The binder covers a mostly helical surface of a bacterial ArsR family transcriptional regulator, where nonpolar side chains lie among charged ones, with a short strand and loops at the edge. It is a nanobody, and all three of its CDR loops reach this surface.

Target sequence: MNTRNMILICKALSDTKRLEIVQILSDGEKCGCKILDKFNITQPTLSHHMKILVDCGLVNDRKEGKWHHYSLNKKVIREASSFIEALGK

Starting nanobody: EVQLLESGGGEVQPGGSLRLSCAASGSTSNFLGESWYRQAPGKQREWVSTINLVGQTKYAESVKGRFTISRDNAKNTLYLQMSSLRAEDTAVYYCARRAFSPYNPSYTYEYWGQGTLVTVKP

The structures and binding outcomes described here are all computed, with no measured affinities behind them.

In the starting model, the binder's L32, L53 and F100 rest around target L8, while its N52, L53 and R98 meet target D55. Each variant is built on the best design so far, called the incumbent, and compared with it. Swaps carry forward only when a variant becomes the incumbent.

The first variant is L32N/L53V/P105N/T108L. Both original leucines touch target L8, D55 and C56, while P105 rests on target K11 and T108 on target I52. The combination is predicted to be neutral. V53 keeps the leucine's partners, including a backbone hydrogen bond with D55, and N105 adds a hydrogen bond to target S14. However, N32 touches only D55, and binder F100 loses target L8 and A12, so gains and losses may cancel.

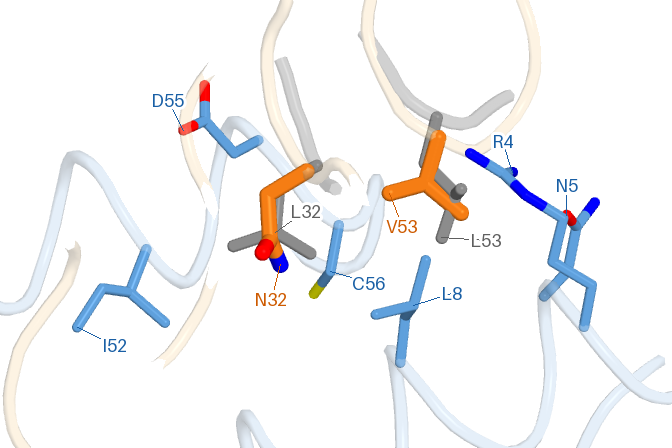
L53V and L32N are shown near target L8, D55 and C56, with old side chains in gray, new ones in orange and target residues in blue. The close-ups each come from a single predicted structure, whose polar contacts are dashed; the discussion ignores those that don't recur across predictions.

K58G removes a CDR2 lysine that forms a salt bridge with target D61 and a hydrogen bond to its backbone. Predicted affinity is about the same. The glycine makes no lasting contact, which suggests that the charge pair contributes little, as is common where water competes for both partners.

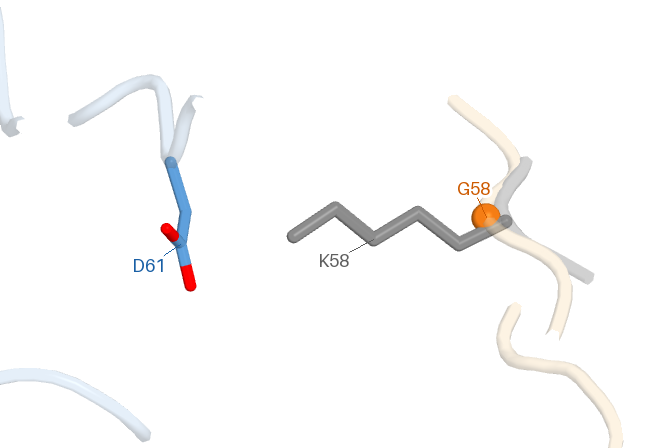
K58G is shown beside target D61.

N30D/Q56K changes two amides: N30 in CDR1 hydrogen-bonds to target K11, and Q56 in CDR2 to target N60. The predicted effect is negligible. D30 instead lies against target R4 and L8, forming a salt bridge with the arginine, while K56 preserves the bond to N60. Both new side chains apparently find adequate partners.

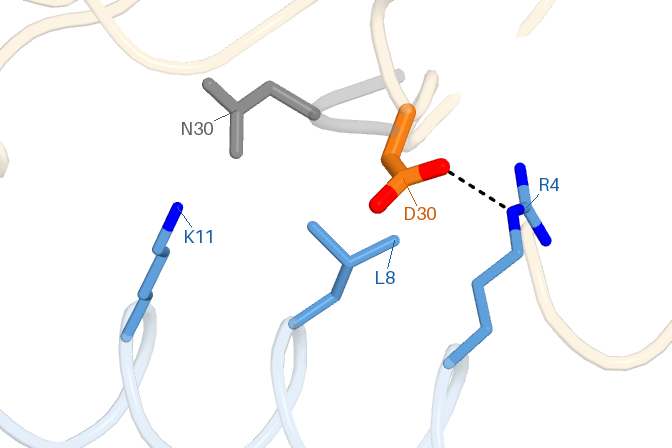
N30D is shown with target R4, L8 and K11.

In L53Y/Y107R, the CDR2 leucine being replaced nestles among target N5, L8 and C56, whereas the CDR3 tyrosine only grazes target H48. The result is a large predicted loss, and the complex cannot be modelled reliably. A tyrosine may be too bulky for the leucine's site, although the added arginine could also be responsible.

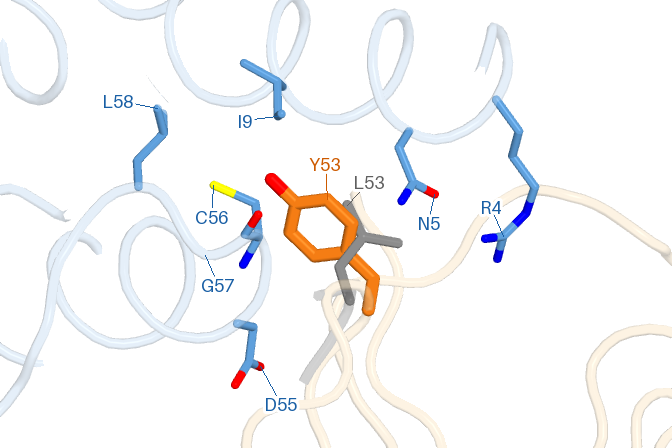
L53Y is laid onto the incumbent's pose, near target N5, I9, D55 and C56.

L32I/G33T/N52S/S106T alters all three loops. L32 and N52 contact target D55, G33 lies just beside it, N52 also bonds to the backbone of target V54, and S106 bonds to target D15 and H48. This variant is a far poorer predicted binder, with no trustworthy placement on the target. Adjacent beta-branched residues might distort CDR1, but no single swap can be blamed.

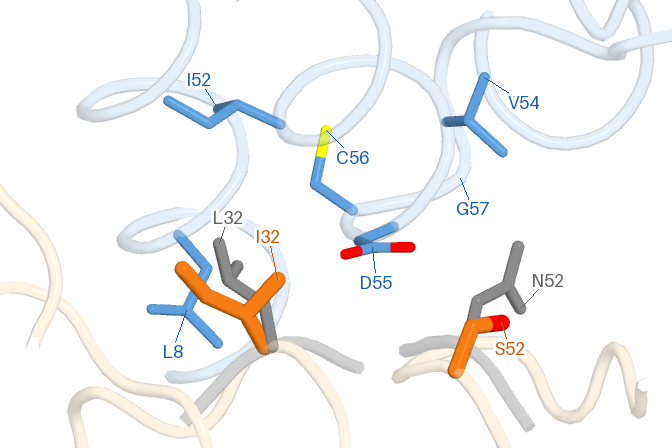
L32I and N52S are shown around target L8, V54, D55 and C56.

Q56Y puts an aromatic ring in place of the glutamine bonded to target N60. It is predicted to be strongly deleterious, and the binding geometry becomes uncertain. Since lysine is tolerated here, the position probably suits a slender, flexible hydrogen-bond donor better than a rigid ring.

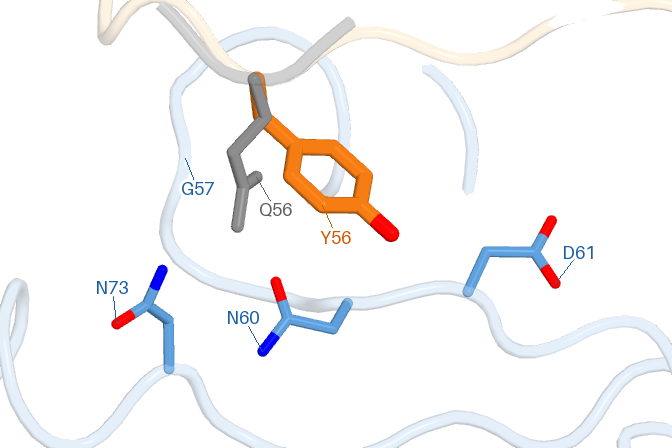
Q56Y is shown with target G57, N60, D61 and N73.

P105Y replaces the CDR3 proline that leans on target K11 and bonds through its backbone to target R18. Predicted affinity is higher, and this variant becomes the incumbent. The tyrosine retains both interactions, and binder N30 now reaches target L8. The ring may cover more of the lysine's hydrocarbon stem, though the nearly unchanged contacts leave the cause uncertain.

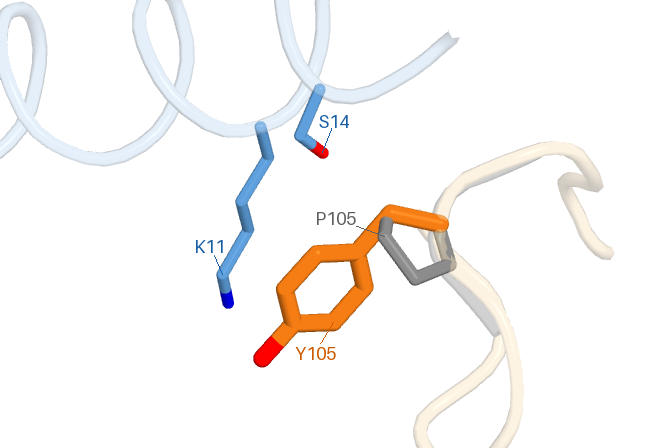
P105Y is shown beside target K11 and S14.

N30Q/F100Q lengthens N30, now lying against target R4 and L8, and replaces the CDR3 ring that spans target L8, K11, A12 and I52. The predicted effect is strongly negative, and no dependable complex emerges. A polar glutamine is probably a poor cover for this largely nonpolar patch, although the swap at position 30 may contribute.

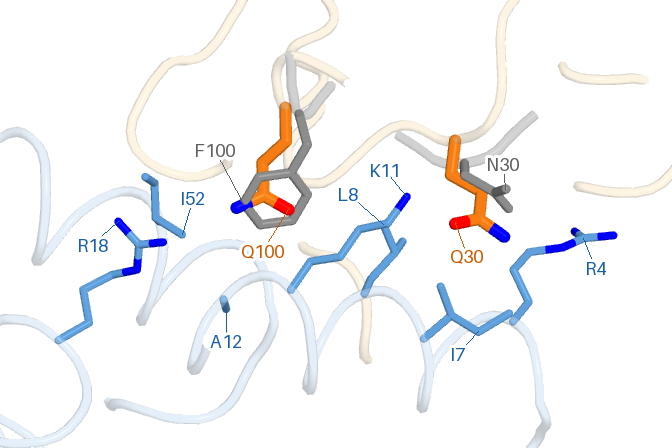
F100Q and N30Q are shown with target R4, L8, K11, A12 and I52.

F31I/E34S changes two CDR1 residues: F31 merely brushes target R4 and L8, and E34 has no persistent target partner. The pair brings a predicted gain and joins Y105 in the new incumbent. The backbones of binder I31 and T28 hydrogen-bond to R4, and binder N30 trades its L8 contact for a bond to target K11. S34 still has no partner, so the benefit may come from how the loop settles, through either swap or both.

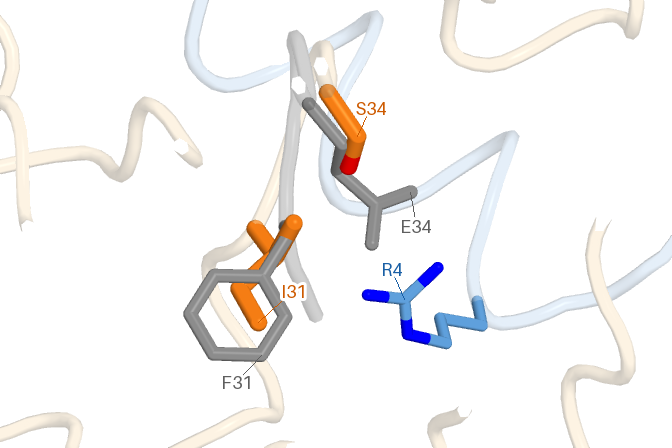
F31I and E34S are shown with target R4.

Q56T/R98Q shortens the glutamine bonded to target N60 and replaces a CDR3 arginine that pairs with target D55 while lying near the like-charged target K51. Predicted affinity is lower. Q98 hydrogen-bonds to K51, but the salt bridge is gone and T56 no longer bonds to N60. Relief of the charge repulsion seems insufficient to offset these losses.

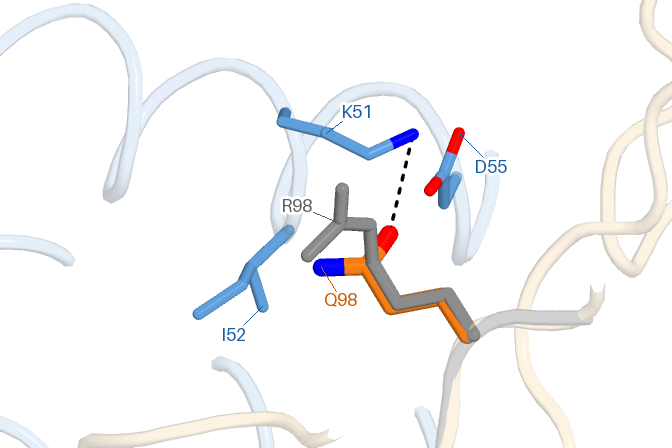
R98Q is shown with target K51, I52 and D55.

T28W enlarges a CDR1 residue that bonds to target R4 through its backbone. The swap is predicted to be deleterious. That bond survives, but the indole gains no contact and binder L32 loses target L8. So large a ring may shift the loop without offering anything in return.

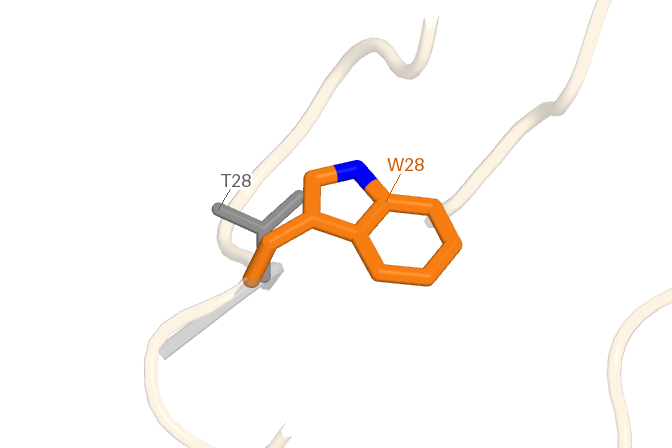
T28W is shown with no target residue near enough to draw.

G33Y adds a large side chain where the CDR1 glycine scarcely meets target D55. A large predicted loss follows. The tyrosine does press against D55, but binder L32 parts from target L8 and binder K58 loses its bond to the backbone of target D61. The ring plausibly acts as a wedge, making its own contact at the expense of others.

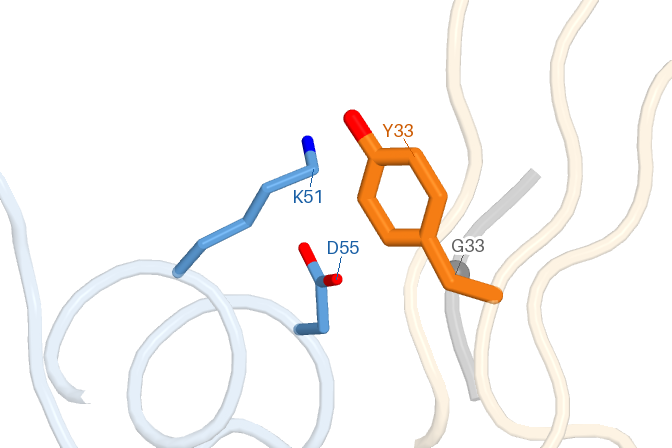
G33Y is shown beside target K51 and D55.

T28L/L53I/F100S/S106T replaces L53 and F100, both seated on target L8, along with T28, bonded to target R4, and S106, bonded to target D15, R18 and H48. Predicted affinity is far lower, and the binder has no well-defined placement. Removal of the phenylalanine ring is a likely cause, consistent with the F100Q combination, but the other swaps cannot be cleared.

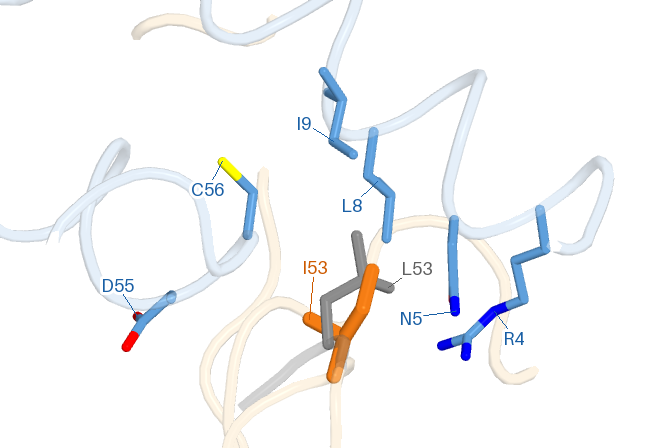
L53I is shown among target N5, L8, I9, D55 and C56.

N52S/L53H changes neighbors in CDR2 that hydrogen-bond to the target backbone at V54 and D55, with the leucine also touching target N5, L8 and C56. The variant is a much poorer predicted binder. Both bonds to the backbone disappear, and binder V54 leaves target V76. S52 still touches D55, while H53 bonds to N5 and lies against target R4 and L8. These contacts apparently cannot substitute for the original seating of CDR2.

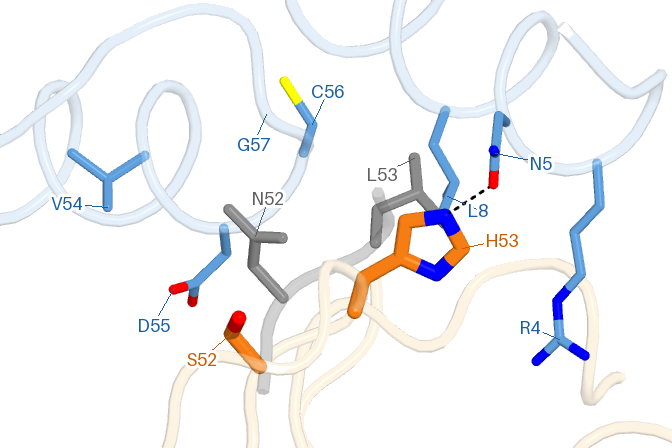
L53H and N52S are shown with target R4, N5, L8, V54 and D55.

Q56T/Y107K exchanges the glutamine bonded to target N60 and the tyrosine that skims target H48. The predicted effect is negative. K107 remains as marginal as the tyrosine, while T56 has no stable contact. Both variants containing Q56T lose the N60 bond, suggesting that threonine is too short, though neither tests it alone.

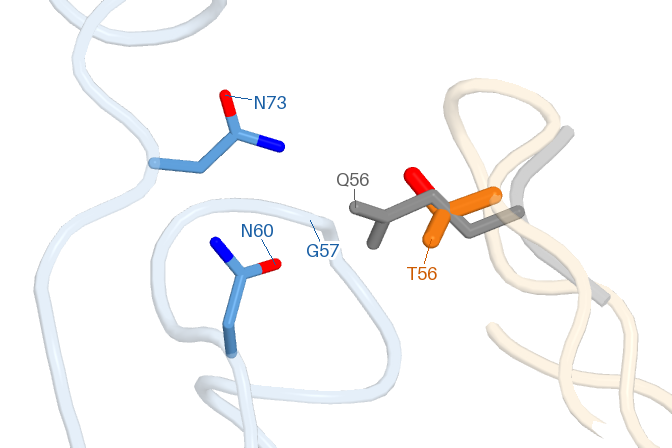
Q56T is shown with target G57, N60 and N73.

S29F/Y107L alters two peripheral residues, S29 in glancing contact with target R4 and L8, and Y107 with target H48. The pair is predicted to be neutral. F29 lies against target R4 and I7 and bonds to R4 through its backbone, and binder Q56 gains a bond to target N73. Meanwhile, binder T28, L32 and V54 lose target R4, C56 and G57, respectively, and L107 finds no partner. The interface seems to be rearranged without net benefit.

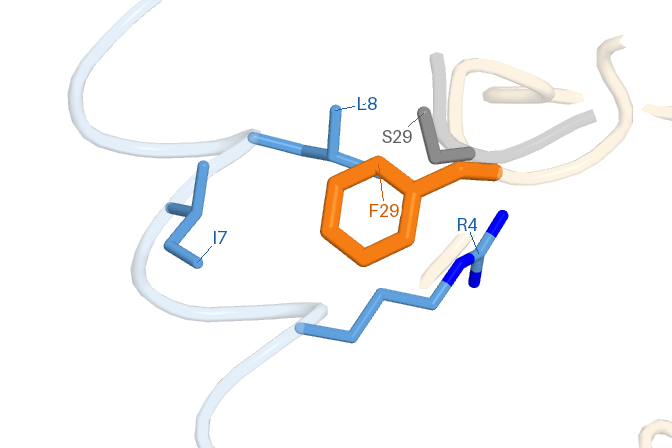
S29F is shown with target R4, I7 and L8.

T28M/G33A/Y105P/Y107G changes both CDR1 and CDR3. Beforehand, T28 bonds to target R4, Y105 engages target K11 and R18, and G33 and Y107 lightly touch target D55 and H48, respectively. The combination is predicted to be beneficial and becomes the incumbent. M28 keeps the backbone bond and A33 settles against D55, where a methyl group may fit although a ring does not. Yet the restored P105 has no steady contact, binder L32 loses target L8 and D55, and binder S106 loses target D15. Glycine might let CDR3 relax, but the contacts do not explain the gain, and no swap can be credited alone.

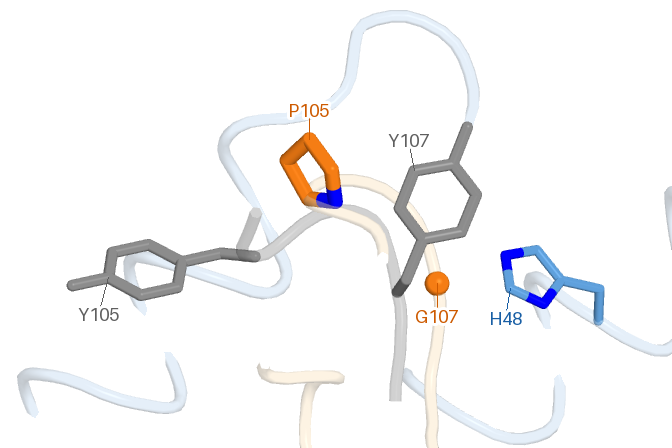
Y105P and Y107G are shown near target H48, with the previous binder laid onto the new pose.

This last incumbent is the best design overall and a far better predicted binder than the start, from which it differs by T28M/F31I/G33A/E34S/Y107G.

Final nanobody: EVQLLESGGGEVQPGGSLRLSCAASGSMSNILASSWYRQAPGKQREWVSTINLVGQTKYAESVKGRFTISRDNAKNTLYLQMSSLRAEDTAVYYCARRAFSPYNPSGTYEYWGQGTLVTVKP

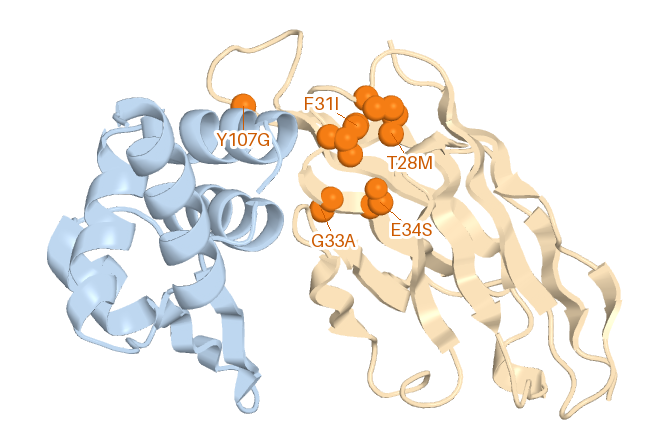
The final complex is shown with the target in pale blue, the binder in pale orange and side chains that differ from the start as orange spheres.

The predictions favor a binder that covers the nonpolar patch around target L8 and surrounds target D55 with closely fitting partners. On the binder, that means an aromatic F100 and a compact aliphatic residue at 53, with N52 bonding to the target backbone and R98 pairing with D55, although the evidence for each comes from combined swaps. Position 56 appears to need a long, flexible polar side chain that reaches target N60, and position 33 one as small as glycine or alanine. CDR1 holds target R4 through its backbone, so loop shape may matter more there than added side-chain surface. The K58 salt bridge appears dispensable, and the preference at 105 may depend on the surrounding residues. The swaps to avoid are bulky rings at 28, 33 and 56, each predicted to be deleterious alone, and probably also rings at 53, threonine at 56 and polar replacements for F100.